# Mutating an antibody Fv against a Leptonema illini DNA polymerase beta domain protein

The site on this target, a DNA polymerase beta domain protein region from Leptonema illini, mixes greasy side chains with charged and polar ones across helices, strands and loops. A binder has to cover the hydrocarbon without stranding polar groups that were comfortable in water. Every structure here is computed, and each mutation's effect is inferred from those predictions, not measured.

Target sequence: MGLELTAELANICAKWQISQLSVFGSFARGQARADSDIDLLVVFAPSAQIGLLDHVRMQRDFESYFGRPVDIITQSALDRMSNSARKEDIVKHLKIIYAA

Starting Fv: VH: QVQLVQSGAEMKKPGASVKVSCKASGYTYSLYFIHWVRQAPGQGLEWMGWIIISIGATNYAQKFQDWVTMTRDTSINTAYMELRLRSDDTAVYYCARNSPERPFFIPADWGQGTLVTVSS VL: DIQMTQSPSFLSASVGDRVTITCRASQGISRILAWYQQKPGKAPKLLIYAADKLERGVPSRFGGSGSGTEFTLTISSLQPEDFATYYCQQGITAPPTFGPGTKVEIK

Predicted complex (target, then binder):
């Protein structure tokens, strides 16, 4: 499944100035199917400057690494999420795979 | 500098409830957890649950799910832990919070602790 | 839930000694492992996060290592203020869980 921290995954996180990377959704629950997307929560370092084009490139890097589609939510997007039930579900089932 | 200041010691009987407060001072961030951790005399640390301050969502350890209620009042930056007490609940109760640049589930800043003594 | 164990439960050491404490997790926790110091009557104090990162203000004689399921805390030259109980804690997933502690006493 590739969820263990590797040097390659850590290098991707460093490239994008990620201070914490977590999995949520079906992968975090151990309910992933062979065709499931990987849901990631990304926390950037305070000094990071990440734009919209960077988001697309970052997503491609993770998709190449995991070998499957990846959905990325940033911490700021999670904070602004109005659906409290969804937010709670995400946070309750986080699995942290990288910390800087 | 973040400080967590807890309410004072309590003496209670089995069957009563206790409500411990935890007031945070200093700046906070949006994914802000208050953890509650207890320590019985001479024993180790036991995680009881957390509350996400921004939305009030809680996650309780299975052992405490029917016994504890965690709440907060964001207007005064205070979290609360209320526990329905049994005779073996004598312990120091700590609140603790994560820090901005630390993993979410690693409490970094701890309150001074609140001793709750349960005696008949 | 992820169970954490520590060894030894107790150790007796002299000032200047090198001290090593081991922590094991019941399943892989990557590097998401913290170490805390607790002195009698005081709250735990975070020493190390992410297995080997020193919290700000922590003396450099403290060091951590490990990943996966096995981790160590090392104090390279024990000082009088280091006599305390040390706890490891995994933070990879809820519920966060603590090891049972290692008490370091003066010999």
């Amino acid at each position: 499944m590739g969820l263990e921290l590797t040097a390659e995954l850590a290098n991707i996180c460093a490239k994008w100035q990620i201070s914490q990377l977590s999995v949520f959704g079906s992968f975090a629950r151990g309910q992933a199917r062979a065709d499931s997307d990987i849901d990631l929560l990304v926390v950037f370092a305070p000094s990071a400057q990440i734009g919209l084009l960077d988001h697309v490139r970052m997503q491609r890097d993770f998709e190449s690494y995991f070998g499957r589609p990846v959905d990325i939510i940033t911490q700021s997007a999670l904070d602004r999420m109005s659906n409290s039930a969804r937010k709670e579900d995400i946070v309750k089932h986080l699995k942290i795979i990288y910390a800087a | 500098q973040v400080q967590l200041v807890q309410s004072g010691a309590e003496m209670k009987k089995p069957g009563a409830s206790v409500k411990v407060s935890c007031k945070a001072s200093g700046y906070t961030y949006s994914l802000y957890f208050i953890h509650w951790v207890r320590q019985a005399p001479g024993q180790g640390l036991e995680w009881m649950g957390w509350i996400i301050i921004s939305i009030g969502a809680t996650n309780y350890a299975q052992k405490f799910q029917d016994w504890v209620t965690m709440t907060r009042d964001t207007s005064i930056n205070t979290a609360y832990m209320e526990l329905r007490l049994r005779s073996d609940d004598t312990a120091v109760y700590y609140c603790a919070r994560n820090s901005p640049e630390r993993p979410f589930f690693i409490p970094a800043d701890w309150g001074q602790g609140t001793l709750v003594t349960v005696s008949s | 839930d992820i169970q954490m164990t520590q060894s030894p439960s107790f150790l007796s050491a002299s000032v200047g000694d090198r001290v090593t404490i081991t922590c094991r997790a019941s399943q892989g926790i990557s590097r998401i492992l913290a170490w805390y110091q607790q002195k009698p009557g005081k709250a735990p104090k975070l020493l190390i996060y992410a297995a080997d990162k020193l919290e700000r203000g922590v003396p450099s004689r403290f060091g951590g290592s490990g990943s996966g399921t096995e981790f160590t805390l090392t104090i390279s030259s024990l000082q009088p203020e280091d006599f305390a109980t040390y706890y490891c804690q995994q933070g990879i997933t809820a519920p966060p869980t603590f090891g049972p502690g290692t008490k370091v006493e003066i010999k």

Numbering runs sequentially along each chain. At the start, the heavy chain's CDR-H1 and CDR-H2 face the target's helices, while CDR-H3 and the light chain lie mainly against its strands. Each design is compared with its parent, the best design so far.

## Light-chain Ser30 to Asn

Light-chain Ser30, in CDR-L1, only grazes target Leu5 and Ile97. With Asn in its place, predicted binding rises sharply.

Asn30 hydrogen-bonds to the backbone of target Leu3, Leu5 and Ile97 and rests against Glu4 and Leu5, while heavy-chain Leu31 loses target Gln75. The amide reaches farther than a hydroxyl and can both donate and accept, which probably lets it bridge the target's N-terminal loop and C-terminal strand. This design becomes the parent.

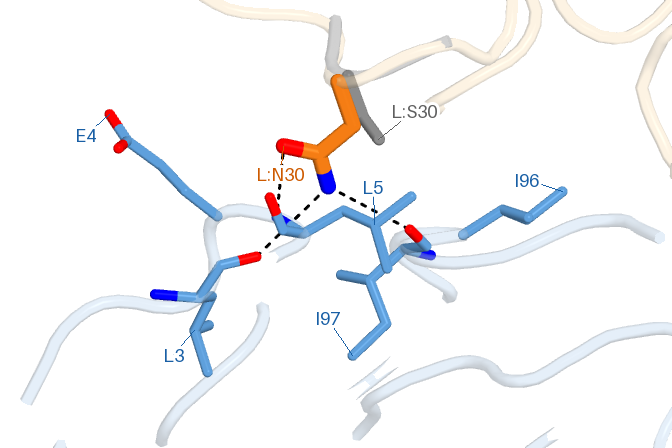
Light-chain Ser30 to Asn near target Leu3, Leu5 and Ile97, with the old side chain gray, the new one orange and target residues blue. Only one of the repeated predictions is pictured each time, with dashes for its possible hydrogen bonds; the description keeps to bonds found in a majority of the models.

## Heavy-chain Phe105 to Val and light-chain Thr93 to Leu

Heavy-chain Phe105, in CDR-H3, lies against target Leu94 and Ile96, and light-chain Thr93, in CDR-L3, brushes Leu94. With Val and Leu there, respectively, modelled affinity falls steeply.

The Fv cannot be placed reliably on the target. Losing the ring's hydrophobic cover is a plausible cause, but the two mutations cannot be separated. The parent stays.

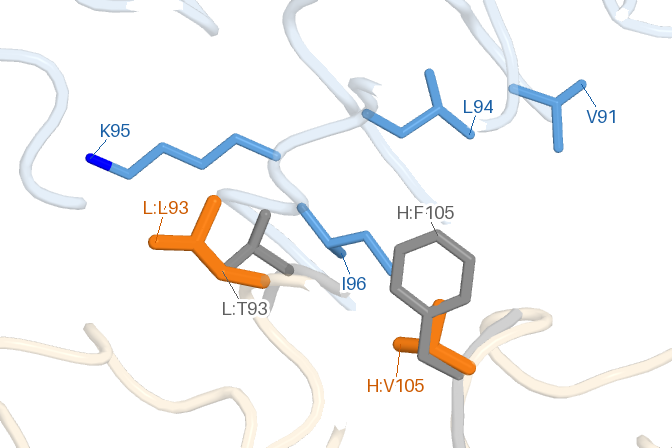
Heavy-chain Phe105 to Val and light-chain Thr93 to Leu, laid onto the parent's pose near target Leu94 and Ile96.

## Heavy-chain Phe33 to Val

Heavy-chain Phe33, in CDR-H1, sits against target Val91. With Val substituted, the target is predicted to be engaged far worse than by the parent.

Val33 makes no consistent target contact, so it is probably too short. Elsewhere, heavy-chain Ser30, Arg102 and Phe104 lose contacts with target Asp79, Gln20 and Val43, respectively, suggesting that the ring also helps seat the neighboring loops. Phe33 is kept.

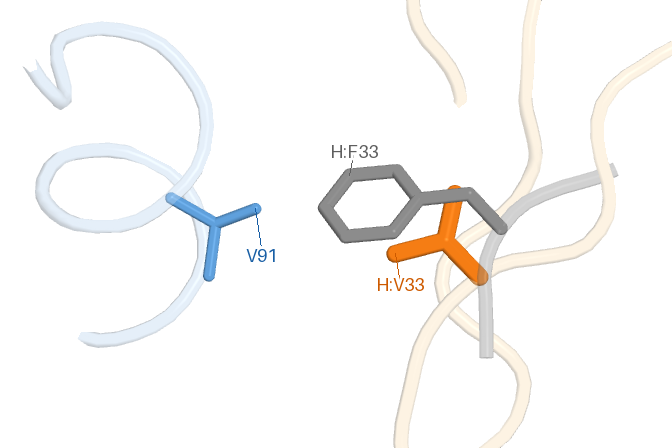
Heavy-chain Phe33 to Val beside target Val91.

## Light-chain Asn30 to Asp

Light-chain Asn30 hydrogen-bonds to the backbone of target Leu3, Leu5 and Ile97. Changing it to Asp is expected to make binding much weaker.

No dependable pose emerges. Asp has nearly the same shape but ordinarily cannot donate a hydrogen bond, and it brings negative charge toward backbone carbonyls and target Glu4. Either could explain the loss. Asn30 stays.

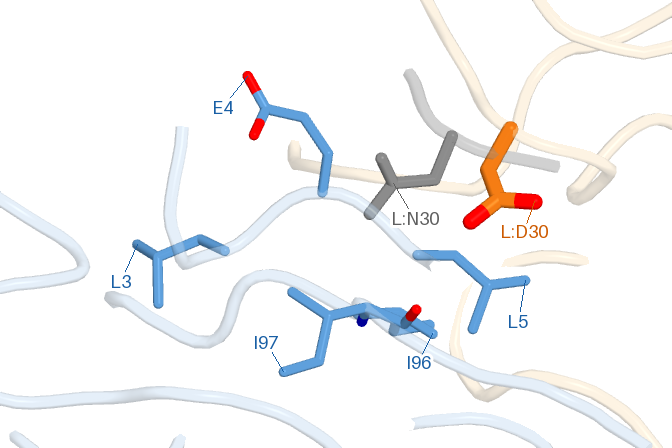
Light-chain Asn30 to Asp near target Leu3, Glu4, Leu5 and Ile97.

## Heavy-chain Ala57 to Leu and light-chain Thr93 to Arg

Heavy-chain Ala57, in CDR-H2, touches target Glu88, and light-chain Thr93 skims target Leu94. Mutating them to Leu and Arg, respectively, reduces predicted binding.

Leu57 reaches target Val91 and Lys92 as well as Glu88, though heavy-chain Ile55 loses Glu88. Arg93 lands close to target Lys95. Repulsion between those positive charges may outweigh the added packing, but neither mutation is tested alone. Both are dropped.

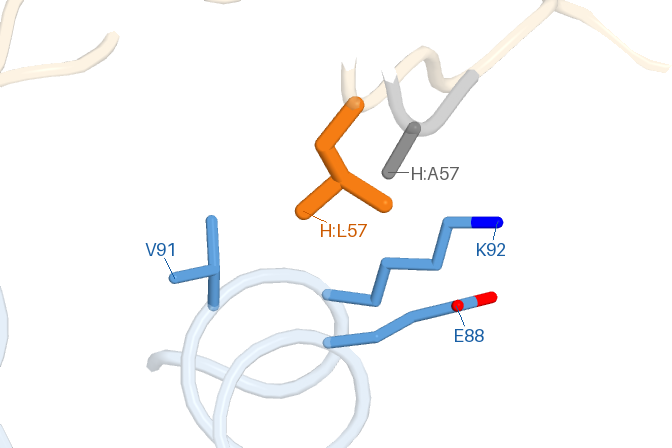
Heavy-chain Ala57 to Leu near target Glu88, Val91 and Lys92.

## Light-chain Ile92 to Leu

Light-chain Ile92, in CDR-L3, lies against target Lys95 and Ile96 and shares a backbone-to-backbone hydrogen bond with Ile96. Between the parent and the Leu variant, the predicted better binder is the parent, by a wide margin.

Leu92 keeps the hydrogen bond but loses the packing. Moving the branch one carbon outward apparently spoils the fit along this strand, even at equal size. Ile92 stays.

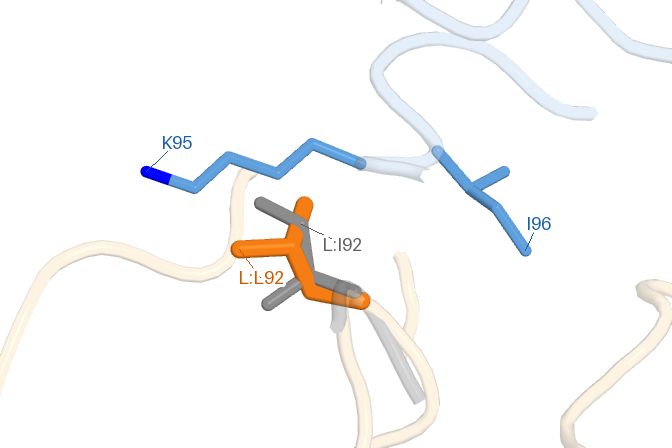
Light-chain Ile92 to Leu beside target Lys95 and Ile96.

## Heavy-chain Leu31 to His and light-chain Lys53 to Val

Heavy-chain Leu31, in CDR-H1, contacts target Leu78, and light-chain Lys53, in CDR-L2, contacts target Ala100. With His and Val in their respective places, computed binding drops heavily.

The model finds no convincing complex. His puts a polar ring beside a leucine, and Val removes both reach and charge near the target's C-terminus, so either might be responsible. The parent is unchanged.

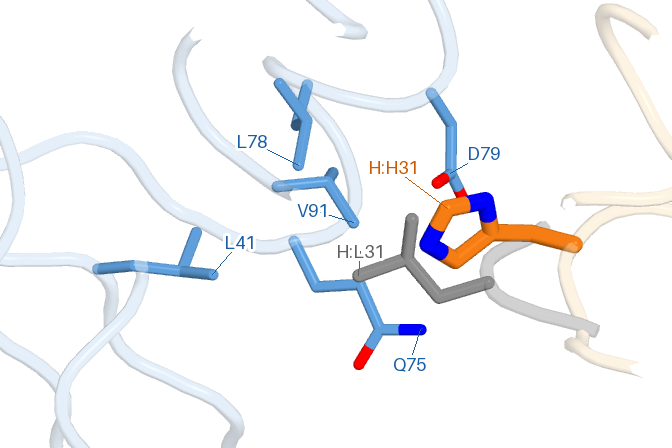
Heavy-chain Leu31 to His, laid onto the parent's pose near target Gln75, Leu78 and Asp79.

## Heavy-chain Phe33 to Ser

Heavy-chain Phe33, the ring against target Val91, now becomes Ser. Predicted affinity falls a long way.

The Fv's position becomes uncertain. Ser is short and polar, and together with the Val result this suggests that the position needs enough hydrophobic bulk to reach target Val91. Phe33 is kept.

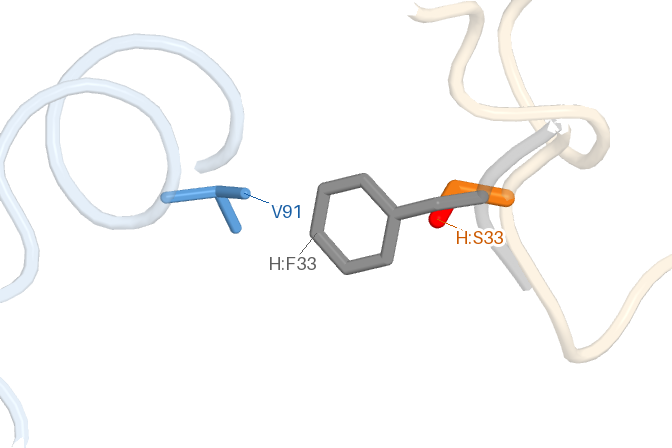
Heavy-chain Phe33 to Ser, laid onto the parent's pose beside target Val91.

## Heavy-chain Phe104 to Val

Heavy-chain Phe104, in CDR-H3, nestles among target Gln20, Leu41, Val43, Leu94 and Ile96, and its backbone hydrogen-bonds to Gln20. With Val there, the target is engaged worse in the prediction.

Val104 retains only the hydrogen bond, and heavy-chain Arg102 loses its own to Gln20. Heavy-chain Leu31 picks up target Leu41 and Gln75, and heavy-chain Ser30 gains a backbone bond to target Asp79, but these seemingly cannot make up for an underfilled hydrophobic pocket. The parent stands.

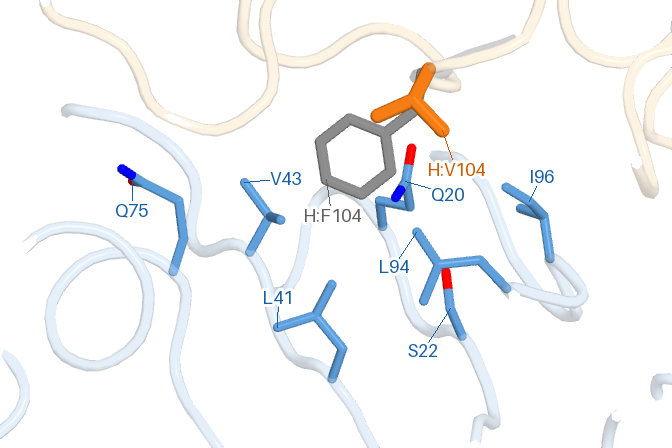
Heavy-chain Phe104 to Val near target Gln20, Leu41, Val43, Leu94 and Ile96.

## Light-chain Arg31 to Ile

Light-chain Arg31, in CDR-L1, leans on target Leu5. Replacing it with Ile should, by the model, make binding far weaker.

Ile31 still touches Leu5, and the only contact lost is between heavy-chain Phe104 and target Ile96. The contacts do not explain so large a drop. Arg31 stays.

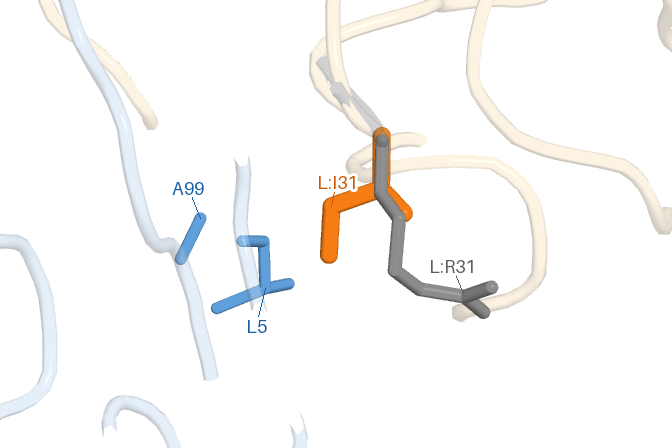
Light-chain Arg31 to Ile near target Leu5 and Ala99.

## Heavy-chain Pro103 to Tyr

Heavy-chain Pro103, in CDR-H3, makes only glancing contact with target Gln20, Ile96 and Ala99. Tyr at this position greatly reduces predicted binding.

No trustworthy pose remains. Proline restricts the backbone and may shape the loop that presents heavy-chain Phe104, or Tyr may simply be too large here. Pro103 is retained.

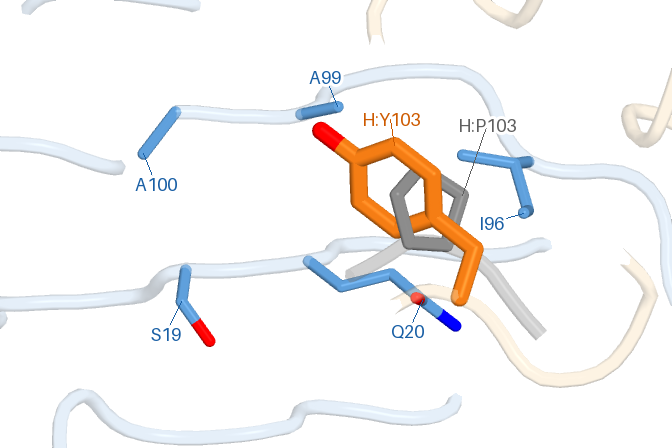
Heavy-chain Pro103 to Tyr near target Gln20, Ile96 and Ala99.

## Light-chain Asn30 to Trp

Light-chain Asn30, which bridges the backbone of target Leu3, Leu5 and Ile97, becomes Trp. Of the two designs, the parent is the far better binder in the model.

The variant has no well-defined placement. An indole can donate a hydrogen bond, but it is probably too bulky to reproduce the amide's geometry. Asn30 stays.

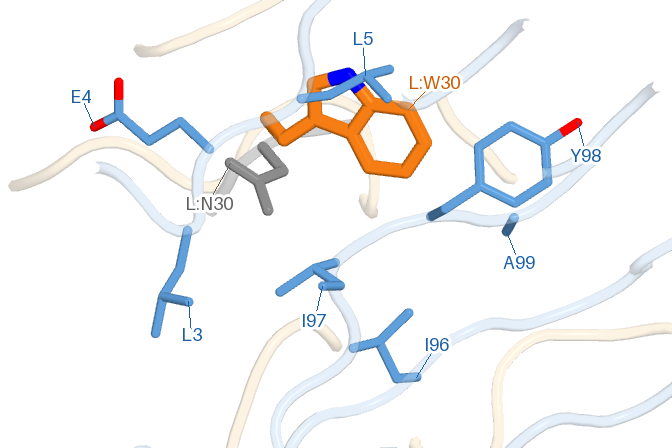
Light-chain Asn30 to Trp near target Leu3, Leu5, Ile97 and Tyr98.

## Heavy-chain Phe104 to Trp

Heavy-chain Phe104 occupies the pocket formed by target Gln20, Leu41, Val43, Leu94 and Ile96. With Trp substituted, predicted binding rises.

Trp104 keeps the backbone bond to Gln20, gives up Ile96, retains the other pocket contacts and extends to target Gln75 and Leu78. Heavy-chain Arg102 loses its bond to Gln20. The order of Val, then Phe, then Trp suggests that this pocket rewards fuller occupancy. This design, carrying light-chain Asn30 and heavy-chain Trp104, becomes the parent.

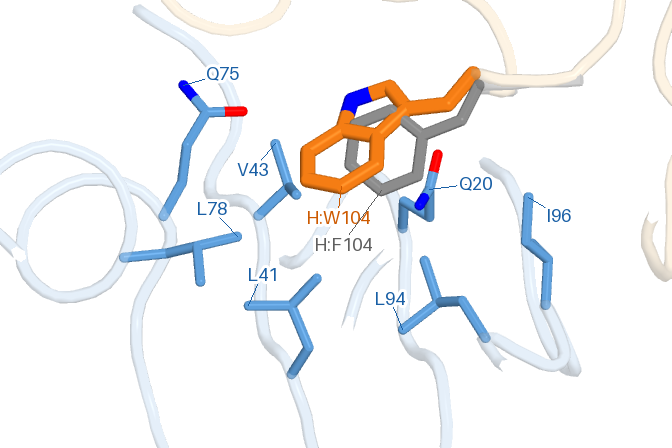
Heavy-chain Phe104 to Trp among target Gln20, Leu41, Val43, Gln75, Leu78 and Leu94.

## Light-chain Asn30 to Met

In this parent, light-chain Asn30 hydrogen-bonds to the backbone of target Leu3 and Ile97 and touches Glu4 and Leu5. Mutated to Met, the Fv shows a large fall in computed affinity.

The complex is not predicted with any certainty. Met is flexible but has no side-chain donor, which supports the idea that this spot needs a compact, neutral hydrogen-bonding group. Asn30 is kept.

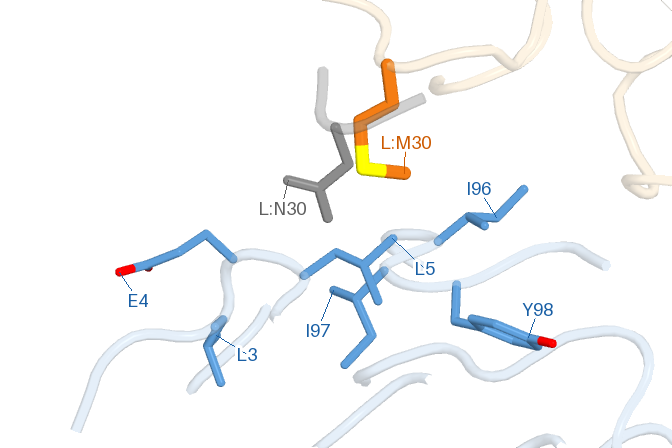
Light-chain Asn30 to Met near target Leu3, Glu4, Leu5 and Ile97.

## Heavy-chain Phe33 to Leu and light-chain Ile92 to Leu

Heavy-chain Phe33 covers target Val91, and light-chain Ile92 lies along target Lys95 and Ile96. With Leu at both, predicted engagement is much worse than the parent's.

Leu33 hardly reaches Val91. Leu92 keeps its backbone bond and packing with Ile96 but loses Lys95. Heavy-chain Trp104 trades target Gln20 and Val43 packing for Val91, suggesting a shift within its pocket. Leu92 alone already hurts an earlier parent, so Leu33's share is unknown. Neither is carried forward.

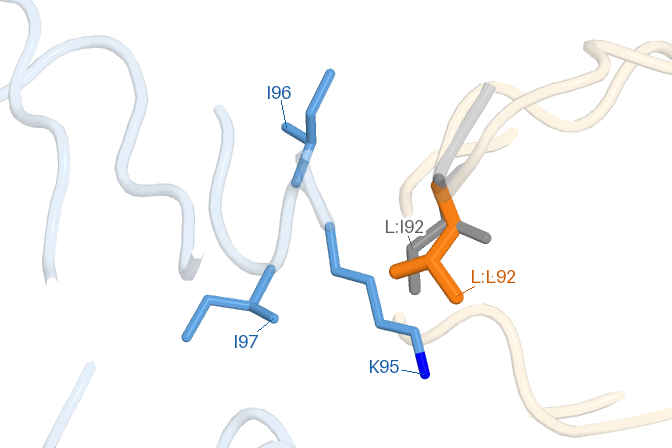
Light-chain Ile92 to Leu near target Lys95, Ile96 and Ile97.

## Heavy-chain Ile55 to Trp and light-chain Ile92 to Trp

Heavy-chain Ile55, in CDR-H2, touches target Ser84 and Lys87, while light-chain Ile92 contacts target Lys95 and Ile96. Putting Trp at both is predicted to make binding tighter.

Trp55 spreads across target Leu78, Asp79, Lys87, Glu88 and Val91 and hydrogen-bonds to Asp79. Trp92 preserves what Ile did, including the Lys95 contact that Leu loses, and adds target Ile97. Heavy-chain Trp104 gains a hydrogen bond to target Gln75, and heavy-chain Trp50 takes over from Ile52 against target Val91. Broader coverage probably helps, although neither mutation can be credited separately. Both are kept.

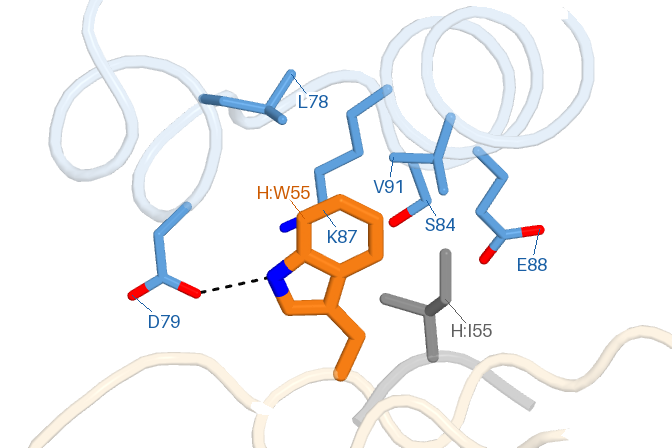
Heavy-chain Ile55 to Trp near target Leu78, Asp79, Lys87, Glu88 and Val91.

## The resulting design and what the predictions favor

The best design combines light-chain Asn30 and Trp92 with heavy-chain Trp55 and Trp104. Its interface is modelled with confidence, and it is predicted to bind far better than the starting Fv.

Final Fv: VH: QVQLVQSGAEMKKPGASVKVSCKASGYTYSLYFIHWVRQAPGQGLEWMGWIIISWGATNYAQKFQDWVTMTRDTSINTAYMELRLRSDDTAVYYCARNSPERPWFIPADWGQGTLVTVSS VL: DIQMTQSPSFLSASVGDRVTITCRASQGINRILAWYQQKPGKAPKLLIYAADKLERGVPSRFGGSGSGTEFTLTISSLQPEDFATYYCQQGWTAPPTFGPGTKVEIK

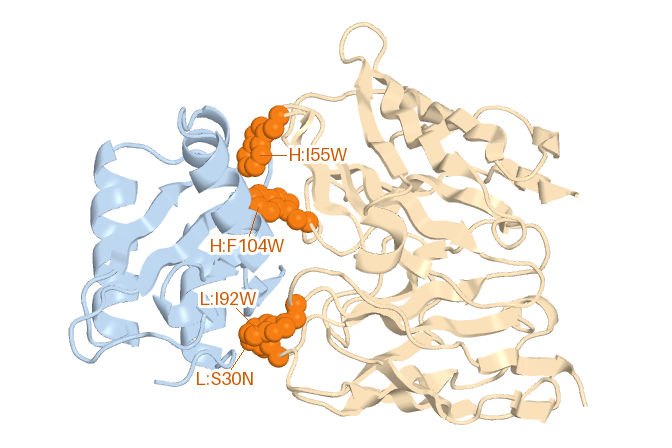
The final complex, with the target pale blue, the binder pale orange and side chains that differ from the start shown as orange spheres.

The predictions favor a large aromatic at heavy-chain 104, filling the pocket around target Leu41, Val43, Leu78 and Leu94, and Phe at heavy-chain 33 against target Val91. At light-chain 30 they favor Asn, a small neutral amide that bonds to the backbone of target Leu3 and Ile97. Light-chain 92 does best with a side chain that covers target Lys95 and Ile96 while its backbone pairs with Ile96. Trp there and Trp at heavy-chain 55, across the target's helices, are favored as a pair.

They disfavor shrinking heavy-chain Phe33 or the aromatic at 104, putting Asp or a large hydrophobe at light-chain 30, and using Leu at light-chain 92. Heavy-chain Pro103 and light-chain Arg31 are best left alone despite their modest contacts. On the weaker evidence of paired mutations, they also favor keeping heavy-chain Phe105 and avoiding positive charge beside target Lys95.